Our target is a DUF4279 domain-containing protein from an unclassified Pseudomonas, possibly just one domain of it: MINKKYYIVSAIYAKGDNLNPEEVSSALRLTPTETRSKGALKFLPNGEEIVAPIGLWELREESYSESLDEFIVELIRKYHLIGERKSSLSSVEEFFLDLFISVVSYSDTDTNLVFTLRPDTIVKMNEIGIPIKFTINISADG

And our starting binder is a nanobody, numbered sequentially along the chain: DVQLQASGGGSVQAGGSLRLSCVASQNITRFYIMGWYRQVPGSQRERVALITERKAYYAGSVEGRFTISRDNAKNSIYLQMNNLKPEDSAVYYCRASRRESYWGQGTQVTVSS

Modelled complex:
Amino acid sequence: MINKKYYIVSAIYAKGDNLNPEEVSSALRLTPTETRSKGALKFLPNGEEIVAPIGLWELREESYSESLDEFIVELIRKYHLIGERKSSLSSVEEFFLDLFISVVSYSDTDTNLVFTLRPDTIVKMNEIGIPIKFTINISADG
Amino acid sequence: DVQLQASGGGSVQAGGSLRLSCVASQNITRFYIMGWYRQVPGSQRERVALITERKAYYAGSVEGRFTISRDNAKNSIYLQMNNLKPEDSAVYYCRASRRESYWGQGTQVTVSS
Repeated sequence: MINKKYYIVSAIYAKGDNLNPEEVSSALRLTPTETRSKGALKFLPNGEEIVAPIGLWELREESYSESLDEFIVELIRKYHLIGERKSSLSSVEEFFLDLFISVVSYSDTDTNLVFTLRPDTIVKMNEIGIPIKFTINISADG
Repeated sequence: DVQLQASGGGSVQAGGSLRLSCVASQNITRFYIMGWYRQVPGSQRERVALITERKAYYAGSVEGRFTISRDNAKNSIYLQMNNLKPEDSAVYYCRASRRESYWGQGTQVTVSS
């Protein structure tokens, strides 16, 4: 009876010591939300310097959903064949889709997260062509 | 390493107000979800309020009385607690999550009849 609501952060990551973010953007035909080249300097508010330990290209998006199954269908459509574009990017050492999924509805009775991967869905997910990492944030403590 | 410091707890009469603060040792924009939880001895820790970059969510028992907010410039989240009831008495913990979750040490709230 109570519908769950999910907060989802999806992010495409490309990482590499010699990563050139402009080359990644061109190859993927995507505009990143964050980029860093290895060795880039950033100053924290307290005056400390941070040196980027690795090159990074990130495309991050927030979404809110009431259906994880529908979210997965949309994910497949959105990132169809993205792995094929990586093959031209020798400087990319890691390339993956990271999914952070959290239940944000307040039902006191159920904190479980459930979704179904049918065989035809699994075949379509494979066509994305990169690893998909799931981080499931369930807030109920036992 | 991330450290969260919760403060602002205390004793109040029913109907009173308190404002809790949680200060992070790192830039809070790195976290996807932050929030407040509470625990009464002998019970499980329960969610009170969550905040994402753009939205806040509340437990039904506190909705309309409590307000969670964030101030990215101060690396802080807050919980404004109005019209407090004795059943709100608990240790309140803040939490920040991305790939891992981090917890504050808690701050005690005691509401007298």

Let's look at the site. It consists largely of strands, where the target's Y7, V9 and F100 offer hydrophobic surface among charged residues such as R60, D98 and K133. The nanobody's CDR1 rests against V9, R60 and F100, CDR2 reaches Y64 and the loop around Y106, and CDR3 meets Y13 and D98. Even the framework takes part, touching the target's tail from S139 to G142. Keep in mind that every structure and binding effect here is computed, not measured in a laboratory.

## Trial 1: R30D and R99S

We begin with R30D in CDR1 and R99S in CDR3, and predicted binding is improved. The binder's R30 has no stable partner, whereas D30 forms a salt bridge with the target's R36. R99 pairs with the target's D98 but also sits near the positive K133; serine gives up that salt bridge and hydrogen-bonds to K133 instead. CDR1 also gains backbone hydrogen bonds to the target's R60. Better charge matching is the likely explanation, though we can't divide the credit. Both replacements enter the baseline, our best design so far.

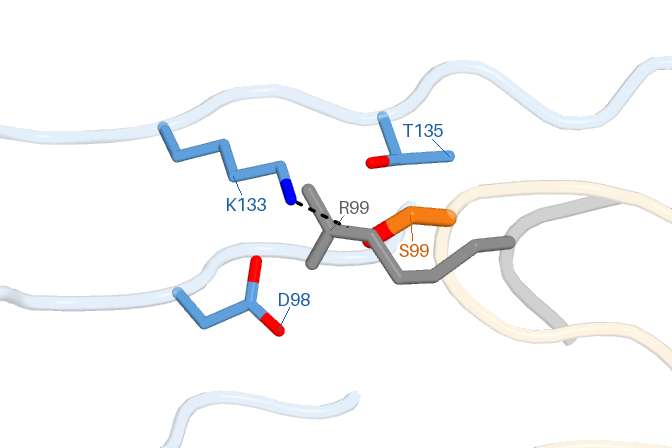
R99S beside the target's D98, K133 and T135, with the old side chain gray, the new one orange and target residues blue. The close-ups each come from a single predicted structure, whose polar contacts are dashed; the discussion ignores those that don't recur across predictions.

## Trial 2: K55R, A59F and R98K

K55R and A59F in CDR2, with R98K in CDR3, are predicted to strengthen binding. Position 55 still leans on the target's Y64, position 98 keeps its hydrogen bond to Y13, and F59 only grazes V104 and Y106. These contacts don't explain the gain, but we carry all three replacements forward.

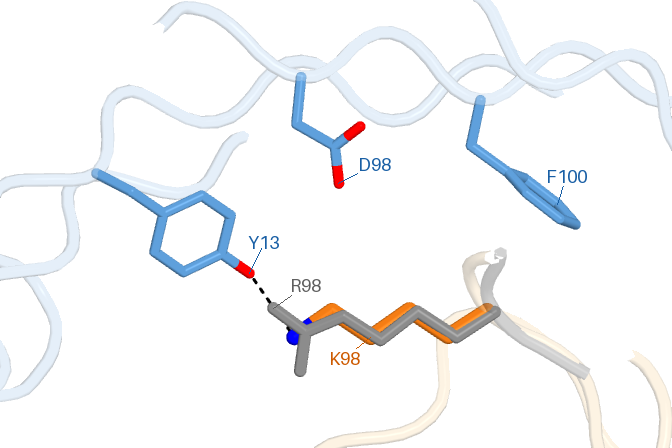
R98K near the target's Y13, D98 and F100.

## Trial 3: Y32I and K98R

Now take Y32I in CDR1 with K98R: predicted binding is greatly reduced. In the baseline, Y32 lies against the target's V9, R60, D98 and F100 and hydrogen-bonds to Y13 and D98. Isoleucine has neither the ring nor the hydroxyl, and the variant cannot be placed reliably. Since earlier designs accommodate R98, suspicion falls on Y32I. The baseline stands.

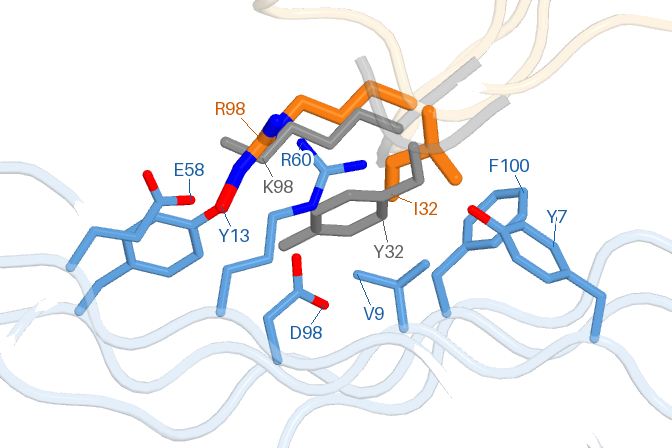
Y32I and K98R among the target's V9, Y13, R60, D98 and F100.

## Trial 4: D30G and L50I

Pairing D30G with L50I in CDR2 is predicted to weaken binding. Glycine has no carboxylate to offer the target's R36, and the binder's N27 also loses a hydrogen bond to K42. Position 50 only brushes the target's V104 either way, so the missing salt bridge is the likelier cause. We keep neither replacement.

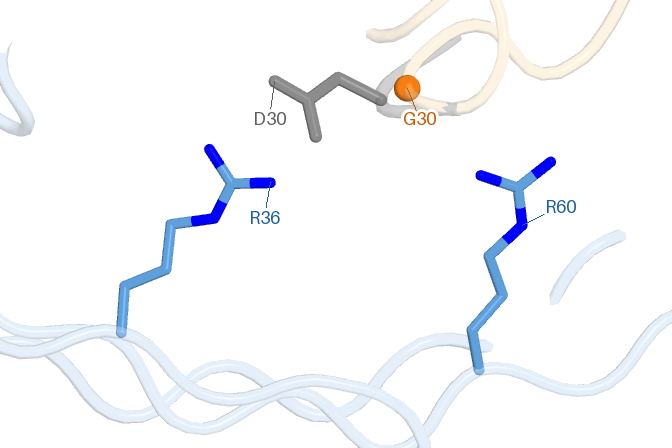
D30G with the target's R36 and R60.

## Trial 5: I33R, R55K and S101N

With I33R, R55K and S101N, one in each CDR, predicted binding is sharply reduced. No trustworthy complex emerges. We've already seen K55 tolerated, and S101 hardly reaches the target's N137. But I33 sits against the target's Y7 and F100, and a charge probably fits poorly on that aromatic surface. We stay with the baseline.

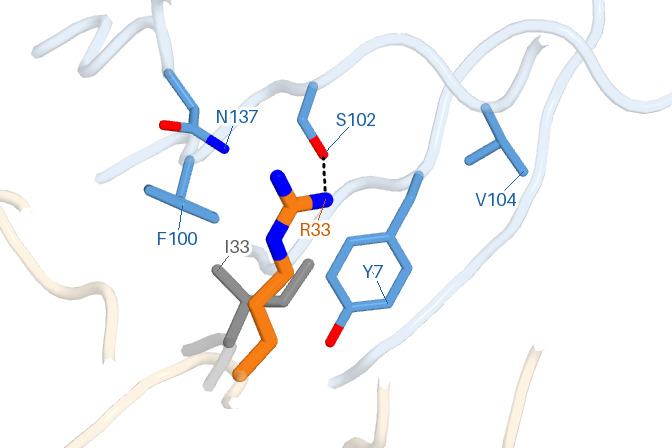
I33R beside the target's Y7, F100 and V104.

## Trial 6: E53Y and R95M

E53Y in CDR2 and R95M in CDR3 leave predicted binding essentially unchanged. Tyrosine removes a negative charge near the target's E62 and settles against R60 and E62. Meanwhile, methionine loses R95's hydrogen bond to the backbone of the target's I138, and CDR1 loses its backbone bonds to R60. Gains and losses may cancel, and neither replacement is adopted.

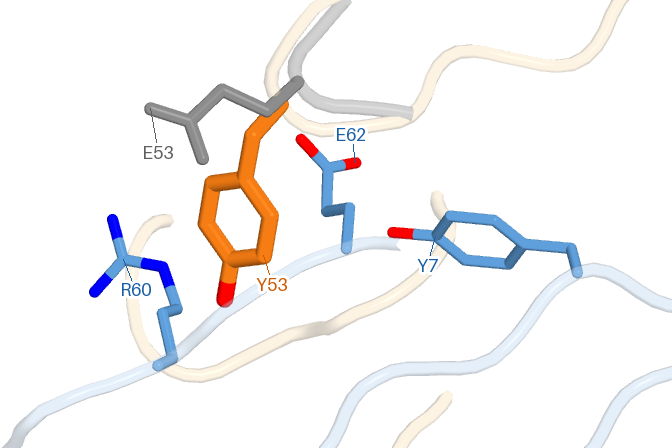
E53Y with the target's Y7, R60 and E62.

## Trial 7: Y32D and R95H

Y32D with R95H is predicted to weaken binding severely. We have no dependable structure to inspect, but aspartate would strip away Y32's aromatic packing and put a negative charge near the target's D98. Losing R95 is tolerated in trial 6, which points toward position 32 without clearing histidine. Both are discarded.

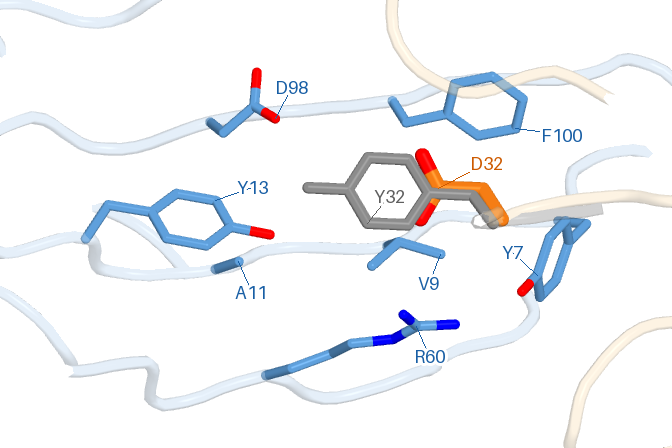
Y32D, laid onto the baseline pose, among the target's V9, Y13, D98 and F100.

## Trial 8: D30G, R55L and R95T

Combine D30G, R55L and R95T, and predicted binding is much reduced. The salt bridge to the target's R36 disappears, as does the hydrogen bond to I138, while L55 still rests on Y64. Those polar losses may add up, although leucine could carry a cost of its own. The baseline holds.

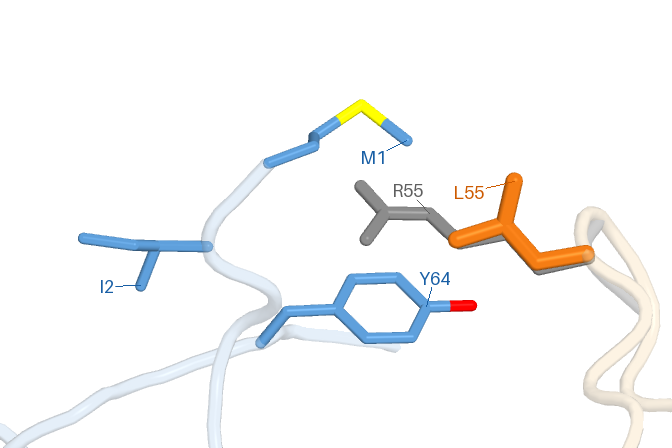
R55L near the target's M1, I2 and Y64.

## Trial 9: T52Y and R54Y

Within CDR2, T52Y and R54Y are predicted to weaken binding greatly. The small T52 fits against the target's Y7 and hydrogen-bonds to Y64, whereas R54 only skims E62 and Y64. A bulky ring at 52 may crowd that spot, but the variant's placement is too uncertain to tell. Neither goes forward.

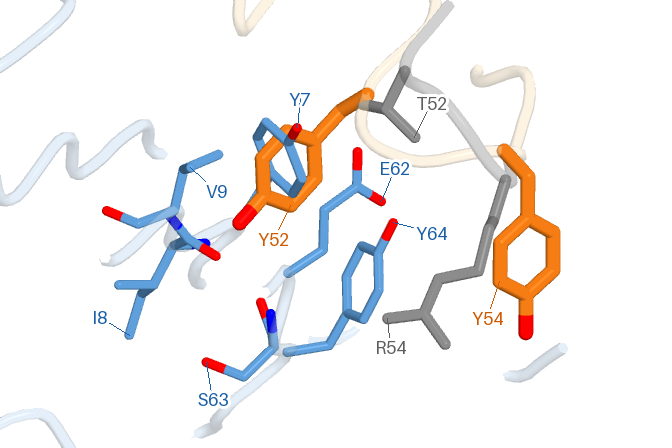
T52Y and R54Y, laid onto the baseline pose, beside the target's Y7, E62 and Y64.

## Trial 10: N27R and Y32V

Back in CDR1, we have N27R and Y32V, and predicted binding is strongly reduced. No convincing arrangement appears. N27 hydrogen-bonds to the target's K42, so arginine would bring like charges together, and valine is too short to cover the surface that Y32 does. Either could be responsible, and both are dropped.

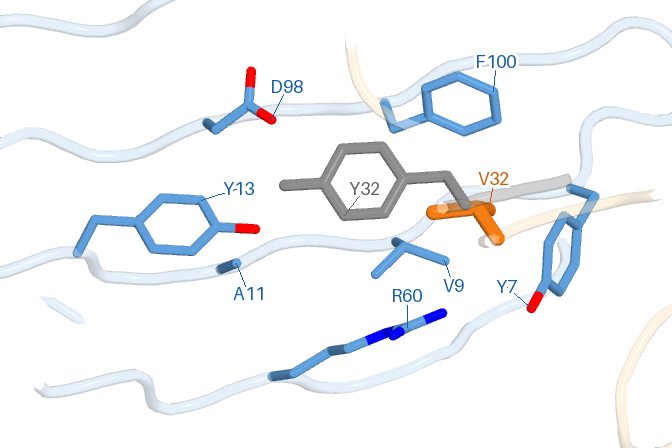
Y32V among the target's V9, Y13, R60, D98 and F100.

## Trial 11: I33L and R95Y

For I33L with R95Y, predicted binding is improved. Leucine preserves the hydrophobic contact with the target's Y7 and F100. Tyrosine exchanges arginine's hydrogen bond to the I138 backbone for one to N137. In the binder's framework, R47 gains a hydrogen bond to the target's S139, and N72 a backbone bond to K42. The fit may be better overall, though neither replacement is tested alone. This becomes the baseline.

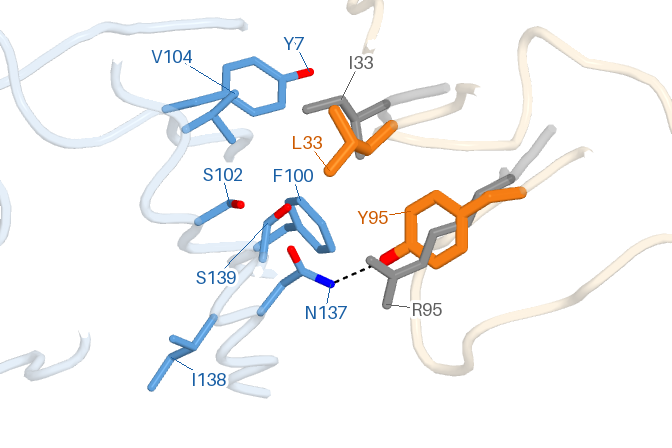
I33L and R95Y with the target's Y7, F100, N137 and I138.

## Trial 12: L33W and T52G

L33W and T52G together are predicted to weaken binding drastically. The nanobody shifts, and neither position holds a lasting contact. Gone are L33's packing against the target's Y7 and F100 and T52's hydrogen bonds to E62 and Y64. Tryptophan may be too large for its place, glycine too small, or both. We keep L33 and T52.

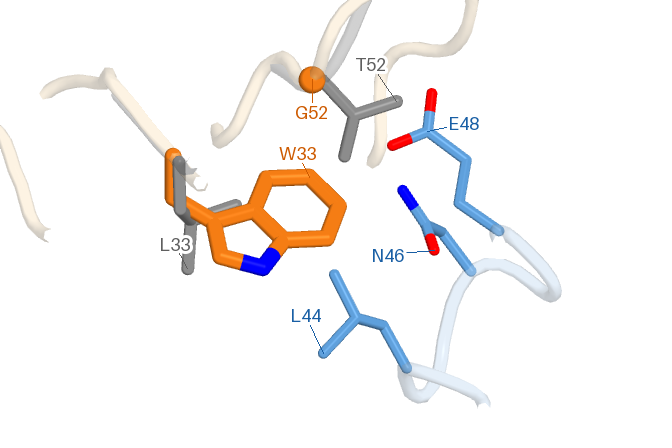
L33W and T52G, with the old binder laid onto the new pose, near the target's L44, N46 and E48.

## Trial 13: F31Y and L50Y

When F31Y in CDR1 joins L50Y in CDR2, predicted binding is greatly reduced. The variant finds no credible position, and the old contacts say little about why: F31 makes a backbone hydrogen bond to the target's R60, which tyrosine could also make, and L50 has no consistent partner. The baseline remains.

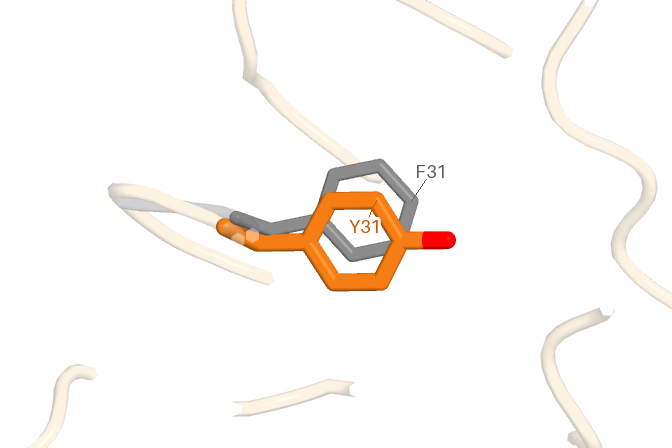
F31Y, laid onto the baseline pose, with no target residue close enough to draw.

## Trial 14: Y32D, S99A and S101R

Here Y32D comes with S99A and S101R in CDR3, a set predicted to weaken binding sharply. With no reliable complex, we reason from the baseline. Aspartate again removes the ring at 32, alanine cannot keep serine's hydrogen bond to the target's K133, and arginine adds bulk near N137. Earlier trials make Y32D the leading suspect. None is retained.

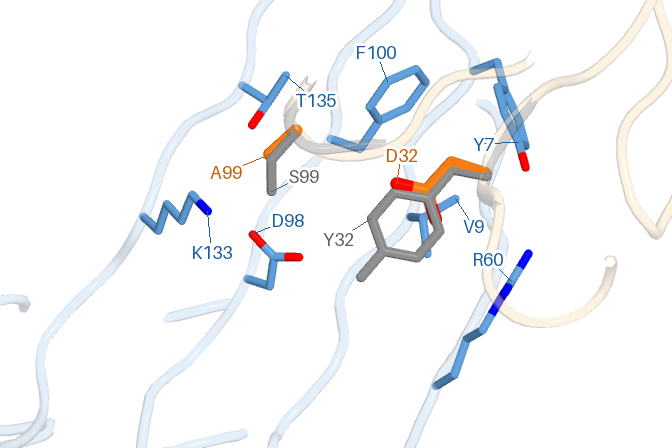
Y32D and S99A, laid onto the baseline pose, near the target's D98, F100 and K133.

## Trial 15: R54K and Y57M

With R54K and Y57M, both in CDR2, predicted binding is improved. K54 lies against the target's acidic E62, which R54 scarcely reaches. M57 keeps tyrosine's contact with the target's V104 and extends to I2, perhaps because a flexible hydrophobic chain suits these aliphatic residues. Elsewhere, hydrogen bonds rearrange, with the binder's T29 gaining one to R36 and E53 losing its backbone bond to E62. We keep both replacements.

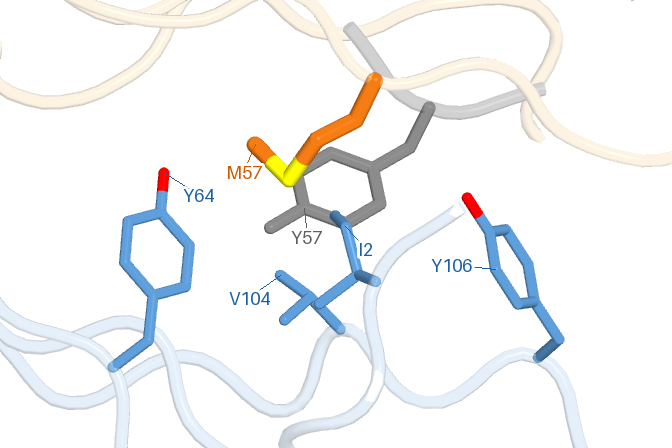
Y57M among the target's I2, Y64, V104 and Y106.

That gives us our best design, predicted to bind far better than the start. It carries R30D, I33L, R54K, K55R, Y57M, A59F, R95Y, R98K and R99S: DVQLQASGGGSVQAGGSLRLSCVASQNITDFYLMGWYRQVPGSQRERVALITEKRAMYFGSVEGRFTISRDNAKNSIYLQMNNLKPEDSAVYYCYASKSESYWGQGTQVTVSS

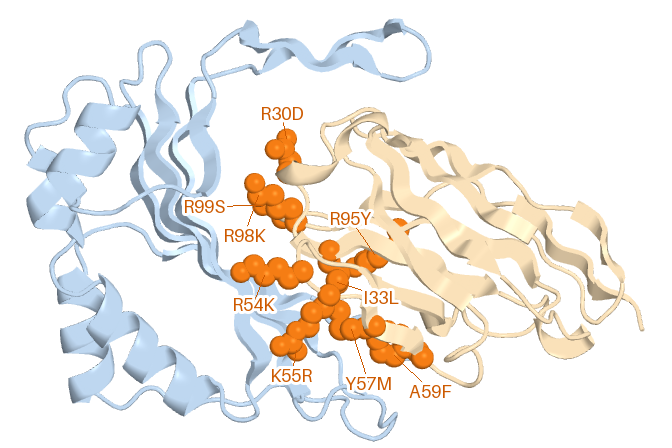
The final complex, with the target pale blue, the binder pale orange and side chains that differ from the start as orange spheres.

So what does this target want? In CDR1, the predictions favor an acid at 30 facing the target's R36, a tyrosine at 32 that both packs and hydrogen-bonds, and a medium-sized aliphatic residue at 33 against Y7 and F100. In CDR2, they favor a small, polar threonine at 52, lysine at 54 beside the target's E62, and a flexible hydrophobic residue at 57. In CDR3, they favor hydrogen bonds from Y95, K98 and S99 to the target's N137, Y13 and K133, respectively. The framework's Y37 and R47 hold the target's tail, though no trial varies them.

The predictions disfavor designs that lose the acid at 30 or the ring at 32, put charge or great bulk at 33, or make position 52 much larger or smaller. Because the replacements always arrive in groups, each of these preferences remains an inference.